Phosphoribosyl-ATP diphosphatase from Pseudomonadota poses a problem of mixed chemistry. At the largely helical site considered here, glutamates, lysines and arginines lie among aromatic and aliphatic side chains, so a binder must cover nonpolar surface without stripping water from charges it cannot pair. A series of nanobody variants was ranked against this site. None was made or assayed, and all structures and binding effects are computed predictions.

The target sequence: MSLAALAETIARRKGADPDKSWTARLLASPEMAAEKFGEEAVEAIIEAVKGDRDRLVSEAADVIYHLLVMCAVNDITLADIERELERRSAQSGLAEKAARDQKSRG

The starting nanobody: QVQLVESGGGMVQPGGSLRLSCAASGFTFSLYDMSWVRRAPGKGPEWVSTISHLLGKTYYADSVKGRFTISRDNAKNTLYLQMNSLKPEDTALYYCARITINSGEDSGDFHWGQGTQVTVSS

Folding the sequences together gives this model.
């Protein structure tokens, strides 16, 4: 499953019955969603320090899932995050250098 | 093979107490969030409580807050539910469930035990 497909699944679960979907349960509780993200982030750090590659891959997937859930609780989509990353790429070193060169002529 | 075996159910009068246990095997218990889910006669599943694997944070359905306490013993691979002040509406088959976070349409997929019956009546 791709990140885009995961994000779509999470979006579809917003408003679903929390008794029938764990994702819907998390989406209905901002505090629970945030706590779960923090817990998984700590676990990923532990696995990274231990050098356990398989466990780290597993925890990284859990971190990404809970990050997207926590964002969705706040009406932030994967597309929003991608637009921010794209904005940063558009501010390349060459673009920044060109902007500095224009300012110094003034 | 993943196995979840619930026990401790029974018949009790309103106001009584029961302690449910769930013996887990076939997976690393300490790495998973665990839940209790119940199914009353003629109804679908109802989430009761969850306990997180790392910090042991506990979450409860409003209908059981203050009366039920979820706990776990990772050394014994066992999940518990202490049920106090039981009411007739708590009558249900209680399942131990391992939460499986899937990326697919079936995000409600749990690995279920067989359940233990709790009956609250005078």
């Amino acid at each position: 499953m791709s990140l885009a497909a995961l994000a779509e699944t999470i979006a579809r679960r917003k408003g679903a019955d929390p008794d029938k979907s764990w994702t819907a349960r998390l989406l209905a509780s901002p505090e629970m969603a945030a706590e779960k993200f923090g817990e998984e982030a700590v676990e990923a750090i532990i696995e990274a320090v231990k050098g356990d590659r398989d466990r780290l891959v597993s925890e990284a997937a859990d971190v990404i899932y809970h990050l997207l859930v926590m964002c969705a609780v706040n009406d932030i989509t994967l597309a929003d995050i991608e637009r921010e990353l794209e904005r940063r790429s558009a501010q390349s070193g060459l673009a920044e250098k060109a902007a500095r060169d224009q300012k110094s002529r003034g | 093979q993943v196995q979840l075996v619930e026990s401790g159910g029974g018949m009790v009068q309103p106001g009584g107490s029961l302690r449910l246990s769930c013996a887990a095997s076939g997976f690393t218990f300490s790495l998973y969030d665990m839940s209790w889910v119940r199914r009353a006669p003629g109804k679908g599943p109802e989430w009761v409580s969850t306990i997180s694997h790392l910090l042991g944070k506990t979450y409860y359905a409003d209908s059981v807050k203050g009366r039920f306490t979820i706990s776990r013993d990772n050394a014994k691979n066992t999940l518990y539910l202490q049920m106090n002040s039981l009411k007739p509406e708590d009558t249900a088959l209680y399942y131990c469930a391992r939460i499986t976070i899937n990326s697919g349409e079936d995000s409600g997929d749990f690995h279920w035990g067989q359940g233990t019956q709790v009956t609250v009546s005078s």

Residues are numbered sequentially along each chain, not by an antibody scheme. In the starting model, the nanobody met the target through its three binding loops, CDR1, CDR2 and CDR3, and part of its framework. At each step a script swapped one or two residues in the working design, meaning the best variant so far, and the result was compared with that design.

## Step 1: D33Y

The CDR1 swap D33Y was predicted to bind worse. The aspartate had formed a salt bridge with target K36, though it also lay near the like charge of target E40. Tyrosine removed both attraction and repulsion and added bulk. The variant could not be placed reliably, so the lost bridge was only a plausible cause. D33 stayed.

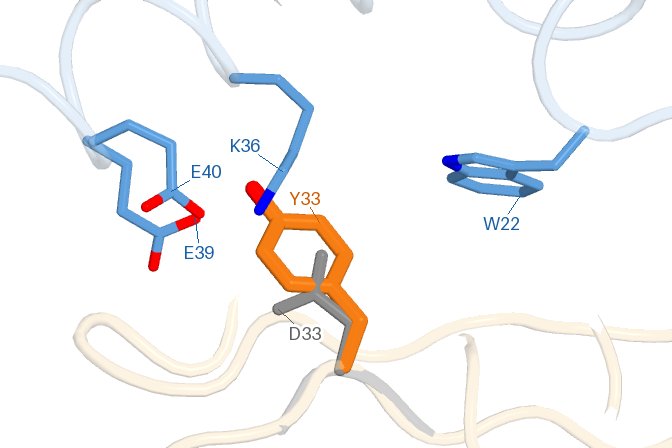
D33Y, laid onto the earlier pose, near target W22, K36, E39 and E40, with the old side chain gray, the new one orange and target residues blue. Only one of the repeated predictions is pictured each time, with dashes for its possible hydrogen bonds; the description keeps to bonds found in a majority of the models.

## Step 2: I101L/S107M

Predicted binding was about the same with I101L/S107M in CDR3. Leucine rested against target Y65 as isoleucine had. Binder S107 had only grazed target R13, and methionine merely brushed target K20 and S21. Neither swap appeared to add substantial contact, and neither was kept.

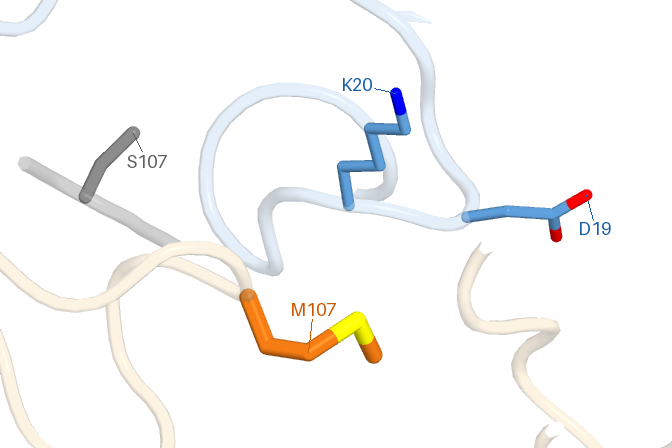
S107M near target D19 and K20, with the old binder laid onto the new pose.

## Step 3: I99D

With I99D in CDR3, the nanobody was predicted to bind worse. Isoleucine had lain against target W22, a natural pairing of hydrocarbon with an indole ring. A carboxylate would probably be costly to withdraw from water there, although the model gave no dependable pose to show this. The swap was dropped.

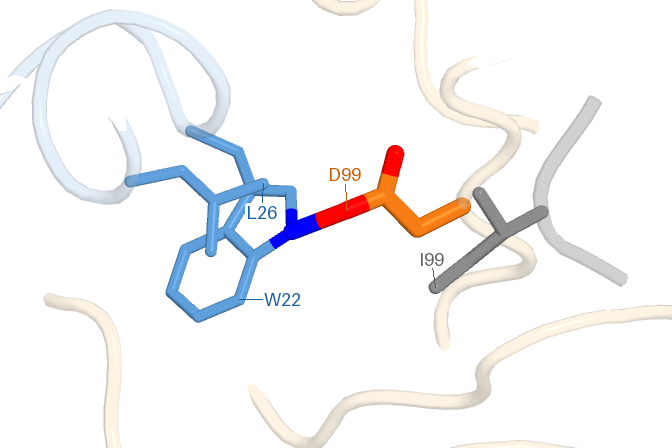
I99D beside target W22 and L26.

## Step 4: T50Q/S52T

The CDR2 pair T50Q/S52T was also predicted to bind worse. Binder T50 had touched target W22, while binder S52 had hydrogen-bonded to target E39. Both replacements were larger and might have crowded the interface, but the variant's placement was uncertain and their effects could not be separated. The starting sequence remained the working design.

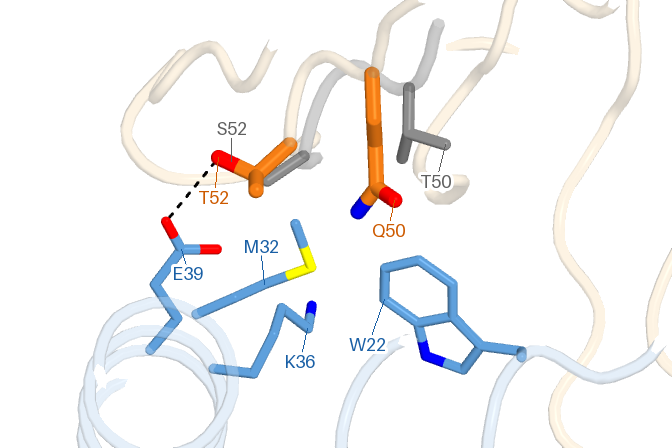
T50Q/S52T among target W22, M32, K36 and E39.

## Step 5: S103F

S103F in CDR3 gave a variant predicted to bind far better. Serine had contacted target M1 and made a backbone hydrogen bond to target T9. Phenylalanine gave up that bond but nestled against target M1, L6 and Y65, suggesting that its ring covered a hydrophobic patch too broad for serine.

Elsewhere, binder N102 gained a backbone hydrogen bond to target R13, framework W47 met target M32, and binder D33 no longer lay close to target E40. S103F entered the working design.

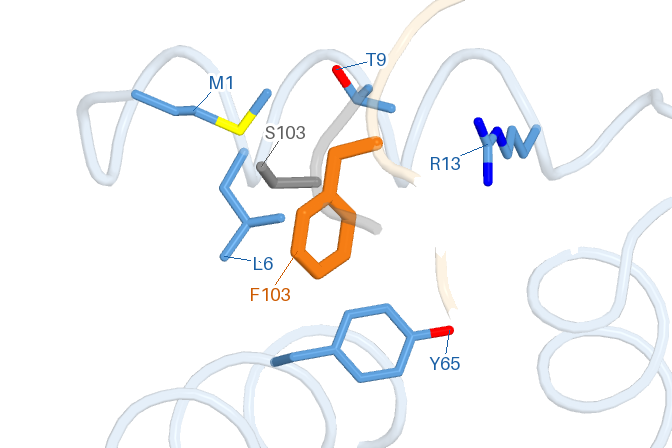
S103F with target M1, L6, T9, R13 and Y65.

## Step 6: I99D/G104F

Combining I99D/G104F in CDR3 made predicted binding far worse. Binder I99 had been seated on target W22, and binder G104 had scarcely reached target R13. No trustworthy pose emerged for the variant. Aspartate had already been unfavorable alone, and replacing a flexible glycine may have added strain, though that swap was not isolated. Both were discarded.

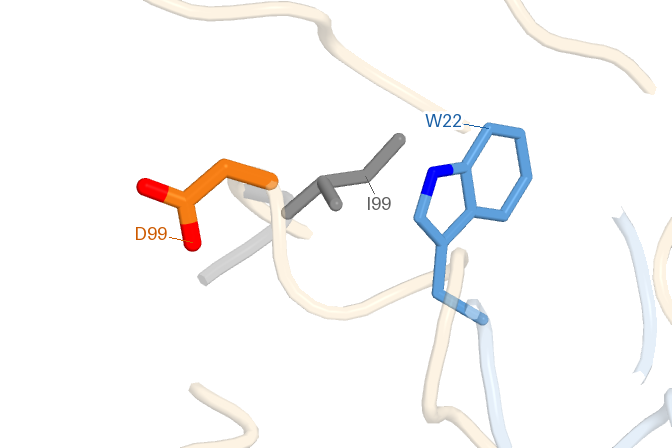
I99D beside target W22, with the variant laid onto the earlier pose.

## Step 7: I99V/I101L

The variant I99V/I101L was predicted to bind worse and was set aside. Both isoleucines had touched target W22 in the working design. The shorter valine still did, but leucine retained only the contact with target Y65. Target R13 also lost its hydrogen bond with the backbone of binder N102 and its salt bridge with binder D109. Even these conservative swaps, taken together, seemed to disturb the seating of CDR3.

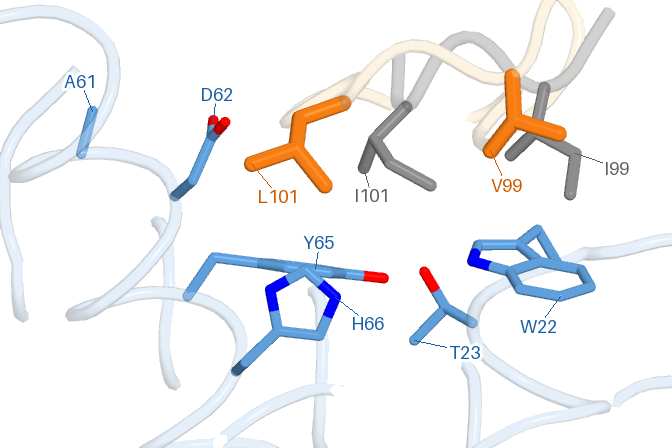
I99V/I101L near target W22, T23, D62, Y65 and H66.

## Step 8: I99N/S107F

Worse binding was also predicted for I99N/S107F. Asparagine hardly reached target W22, where isoleucine had packed. Binder S107 had lacked a steady partner, whereas phenylalanine spread across target D19, K20, S21 and W22. Other contacts shifted too: binder H53 gained a hydrogen bond to target E43, while backbone hydrogen bonds to target D19 and R13 disappeared. The gains apparently did not repay the losses, and the pair was not kept.

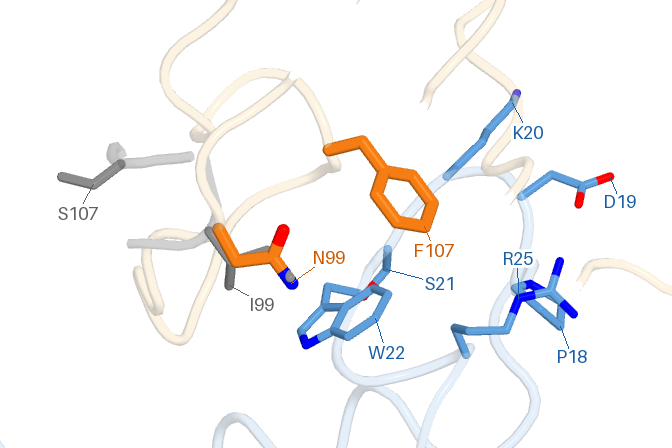
I99N/S107F near target D19, K20, S21 and W22, with the old binder laid onto the new pose.

## Step 9: L54F

The CDR2 swap L54F was predicted to bind better. Leucine had lain along target E39, V42 and E43, with a backbone hydrogen bond to E39. Phenylalanine covered V42, E43 and I46, reaching a turn farther along the target helix, and neighboring binder H53 now packed against and hydrogen-bonded to target E43. The larger ring probably made fuller use of the helix's nonpolar surface. L54F joined S103F in the working design.

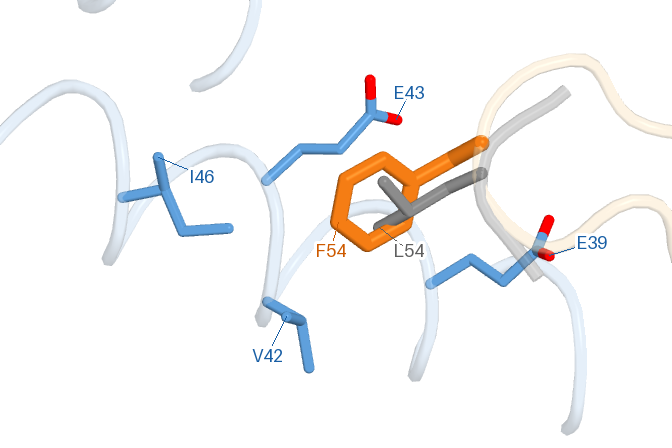
L54F alongside target E39, V42, E43 and I46.

## Step 10: D33Q

D33Q was predicted to bind far worse. The salt bridge to target K36 became a hydrogen bond from a neutral amide, and although glutamine also touched target W22, binder Y59 lost its hydrogen bond to target E35. Together with D33Y, this suggested that the lysine was best met by a short, negatively charged partner. Aspartate was retained.

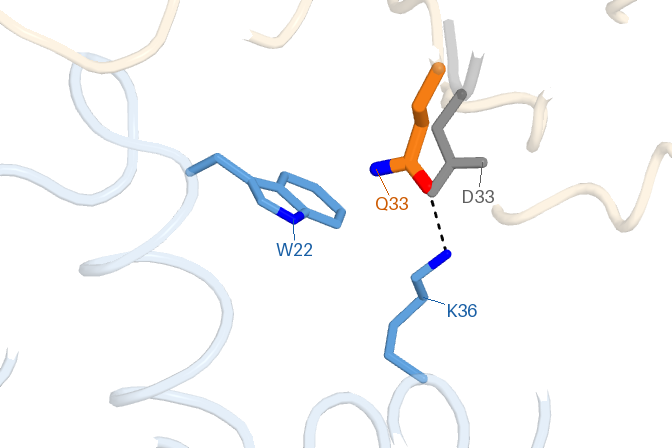
D33Q with target W22 and K36.

## Step 11: I99Y

For I99Y, the prediction was far worse binding. Tyrosine preserved isoleucine's contact with target W22 and added a hydrogen bond to target Y65. However, binder D109 lost its hold on W22, and binder Y59 exchanged its hydrogen bond to target E35 for packing against target W22 and K36. The bulky ring seemed to fit only at the expense of other contacts, and I99 stayed.

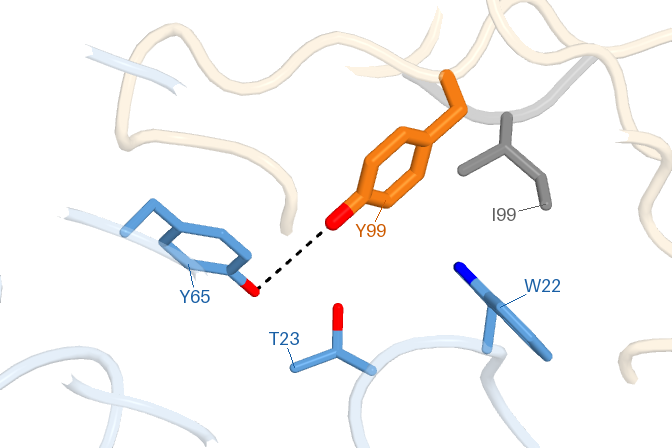
I99Y near target W22, T23 and Y65.

## Step 12: F54N

The nanobody carrying F54N was predicted to bind far worse. Asparagine still touched target E43 and found a hydrogen bond to target E59, but no longer covered target V42 and I46. Its binder neighbors also let go, H53 of target E43 and L55 of target E39. A polar bond was apparently a poor exchange for hydrophobic packing, and F54 was kept.

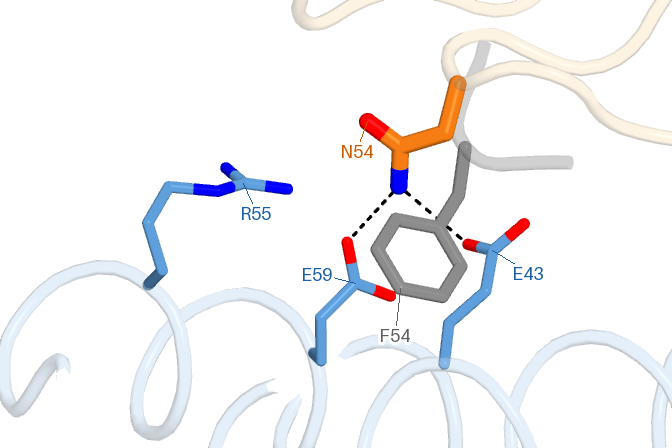
F54N near target E43, R55 and E59, with the old binder laid onto the new pose.

## Step 13: F54I/I101V

F54I/I101V was predicted to bind worse and was not carried forward. Isoleucine at binder position 54 lay against target E39, E40 and E43, leaving V42 and I46, and binder H53 lost its contact with E43. Binder V101 kept target Y65 and also touched target W22. The losses clustered around position 54, making it the likelier cause, though the paired swap could not establish that.

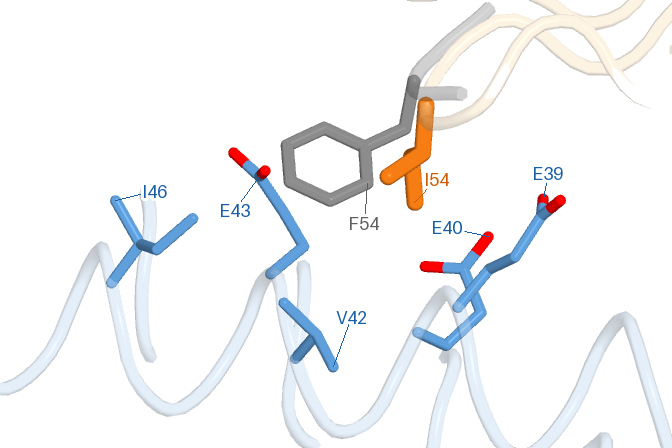
F54I alongside target E39, E40, V42, E43 and I46.

## Step 14: I99M

Predicted binding became far worse with I99M. Like isoleucine, methionine lay against target W22, but binder F110 lost contact with that ring and framework W47 lost its backbone hydrogen bond to target D19. These changes did not fully explain so large an effect. Isoleucine, which was retained, may have mattered for its branched shape as well as its hydrophobicity.

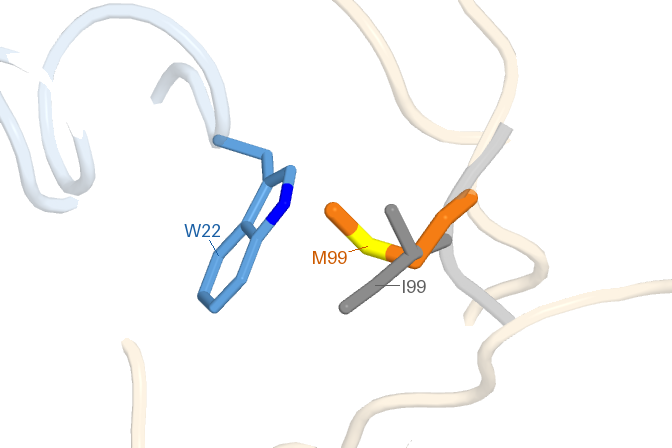
I99M beside target W22.

## Step 15: I101L

On its own, I101L was predicted to bind about as well as the working design, which stayed unchanged. Either isomer packed against target Y65. This tolerance pointed to I99V as the more likely source of the decline in step 7, although the background had since acquired F54.

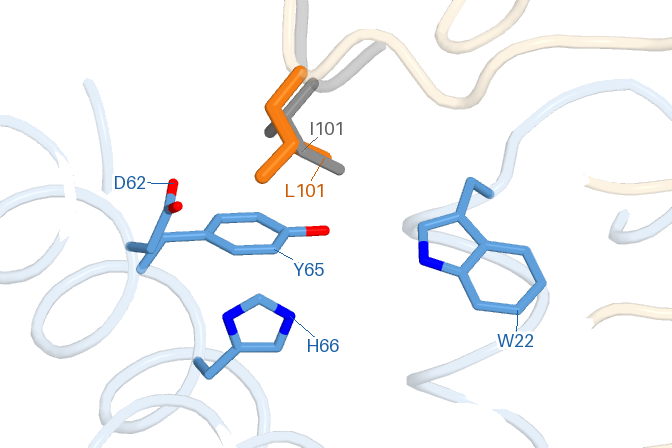
I101L among target W22, D62, Y65 and H66.

## Step 16: Y59M

With Y59M in CDR2, the design was predicted to bind worse. Tyrosine had served a double purpose, its ring lying on target M32 while it hydrogen-bonded to target E35. Methionine kept the M32 contact and reached target W22, but lacked the hydrogen bond, a likely reason for the decline. The swap was rejected.

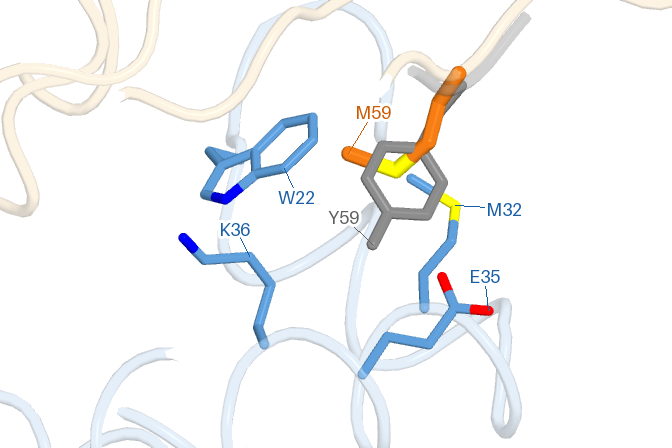
Y59M with target W22, M32, E35 and K36.

## Step 17: Y59D

At the same position, Y59D was predicted to bind far worse. Aspartate still touched target M32, but it set a negative charge beside target E35, where tyrosine had offered a hydrogen bond. Repulsion added to the lost bond would explain why it fared worse than methionine. Y59 remained.

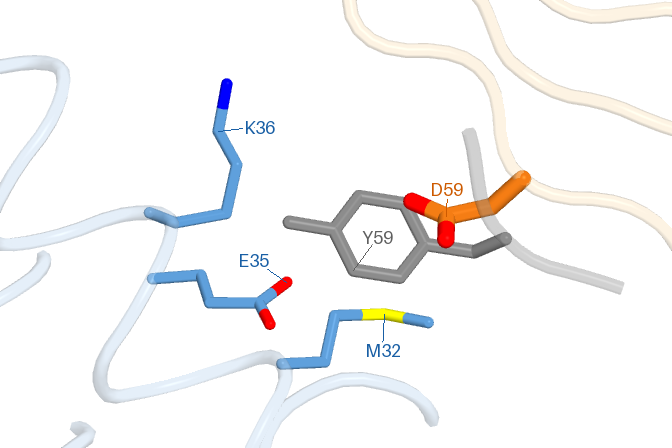
Y59D with target M32, E35 and K36.

## Step 18: D109W

The CDR3 swap D109W left predicted binding essentially unchanged. Aspartate had made a salt bridge with target R13 and hydrogen bonds along target S21, W22 and T23. Tryptophan preserved only the packing against W22, while binder F110 left that ring and framework E46 met target D19. The contacts did not explain this indifference, though the polar network may have barely repaid the cost of dehydrating aspartate. D109 stayed.

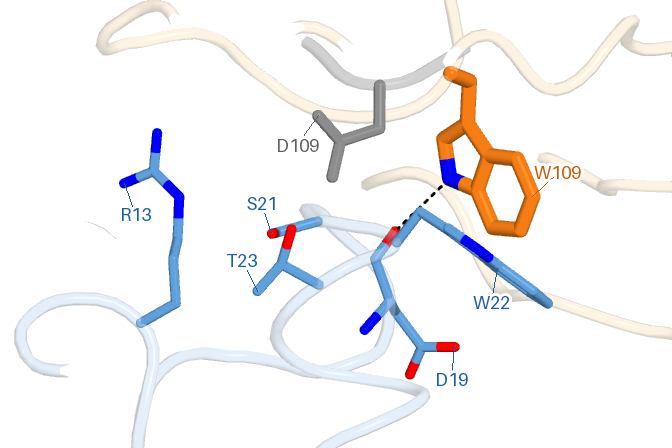
D109W near target R13, D19, S21, W22 and T23.

## Step 19: L31R/S52T

The pair L31R/S52T, spanning CDR1 and CDR2, was predicted to bind better. Threonine kept serine's hydrogen bond to target E39 and added packing against it, plausibly through its extra methyl group. Arginine lay against target R55 as leucine had, but brought like charges together. The contacts offered a readier explanation for threonine, yet neither swap was tried alone, so the gain belonged to the pair. Both were kept. Threonine's acceptance here also hinted that T50Q had been the difficulty in step 4.

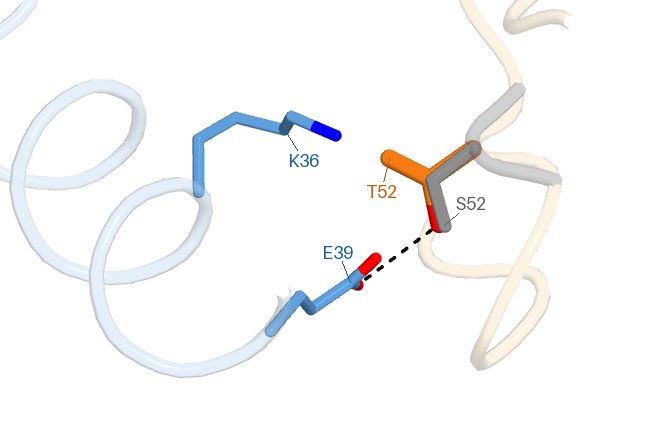
S52T beside target K36 and E39.

## The resulting design

The best design of the series carried L31R/S52T/L54F/S103F. It was predicted to bind far better than the start, and its interface was modelled with confidence.

Its sequence: QVQLVESGGGMVQPGGSLRLSCAASGFTFSRYDMSWVRRAPGKGPEWVSTITHFLGKTYYADSVKGRFTISRDNAKNTLYLQMNSLKPEDTALYYCARITINFGEDSGDFHWGQGTQVTVSS

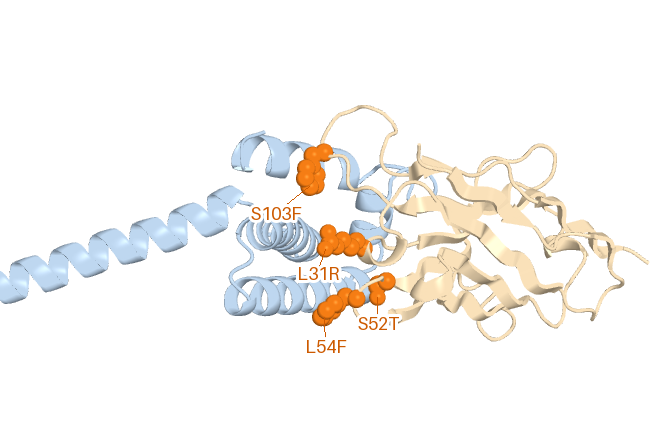
The whole final complex, with the target pale blue, the binder pale orange and side chains that differ from the start shown as orange spheres.

## What the target wanted

The predictions favored phenylalanine on two nonpolar patches, with binder F103 against target M1, L6 and Y65, and binder F54 against target V42 and I46. Around target W22, shape seemed as important as hydrophobicity. Every variant that replaced binder I99 fared worse, whereas binder position 101 accepted isoleucine or leucine.

Among the target's charges, the models favored aspartate at binder position 33 for target K36, and tyrosine at position 59 for target M32 and E35. A small hydroxyl side chain at position 52 paired with target E39. Not every charge pairing was decisive, since binder D109 could be replaced and binder R31 was tolerated beside another arginine.

The predictions argued against neutralizing binder position 33, putting an acid at 59 or a small polar residue at 54, and introducing charge, bulk or a flexible chain at 99. They favored swaps that extended packing while preserving the contacts of those positions.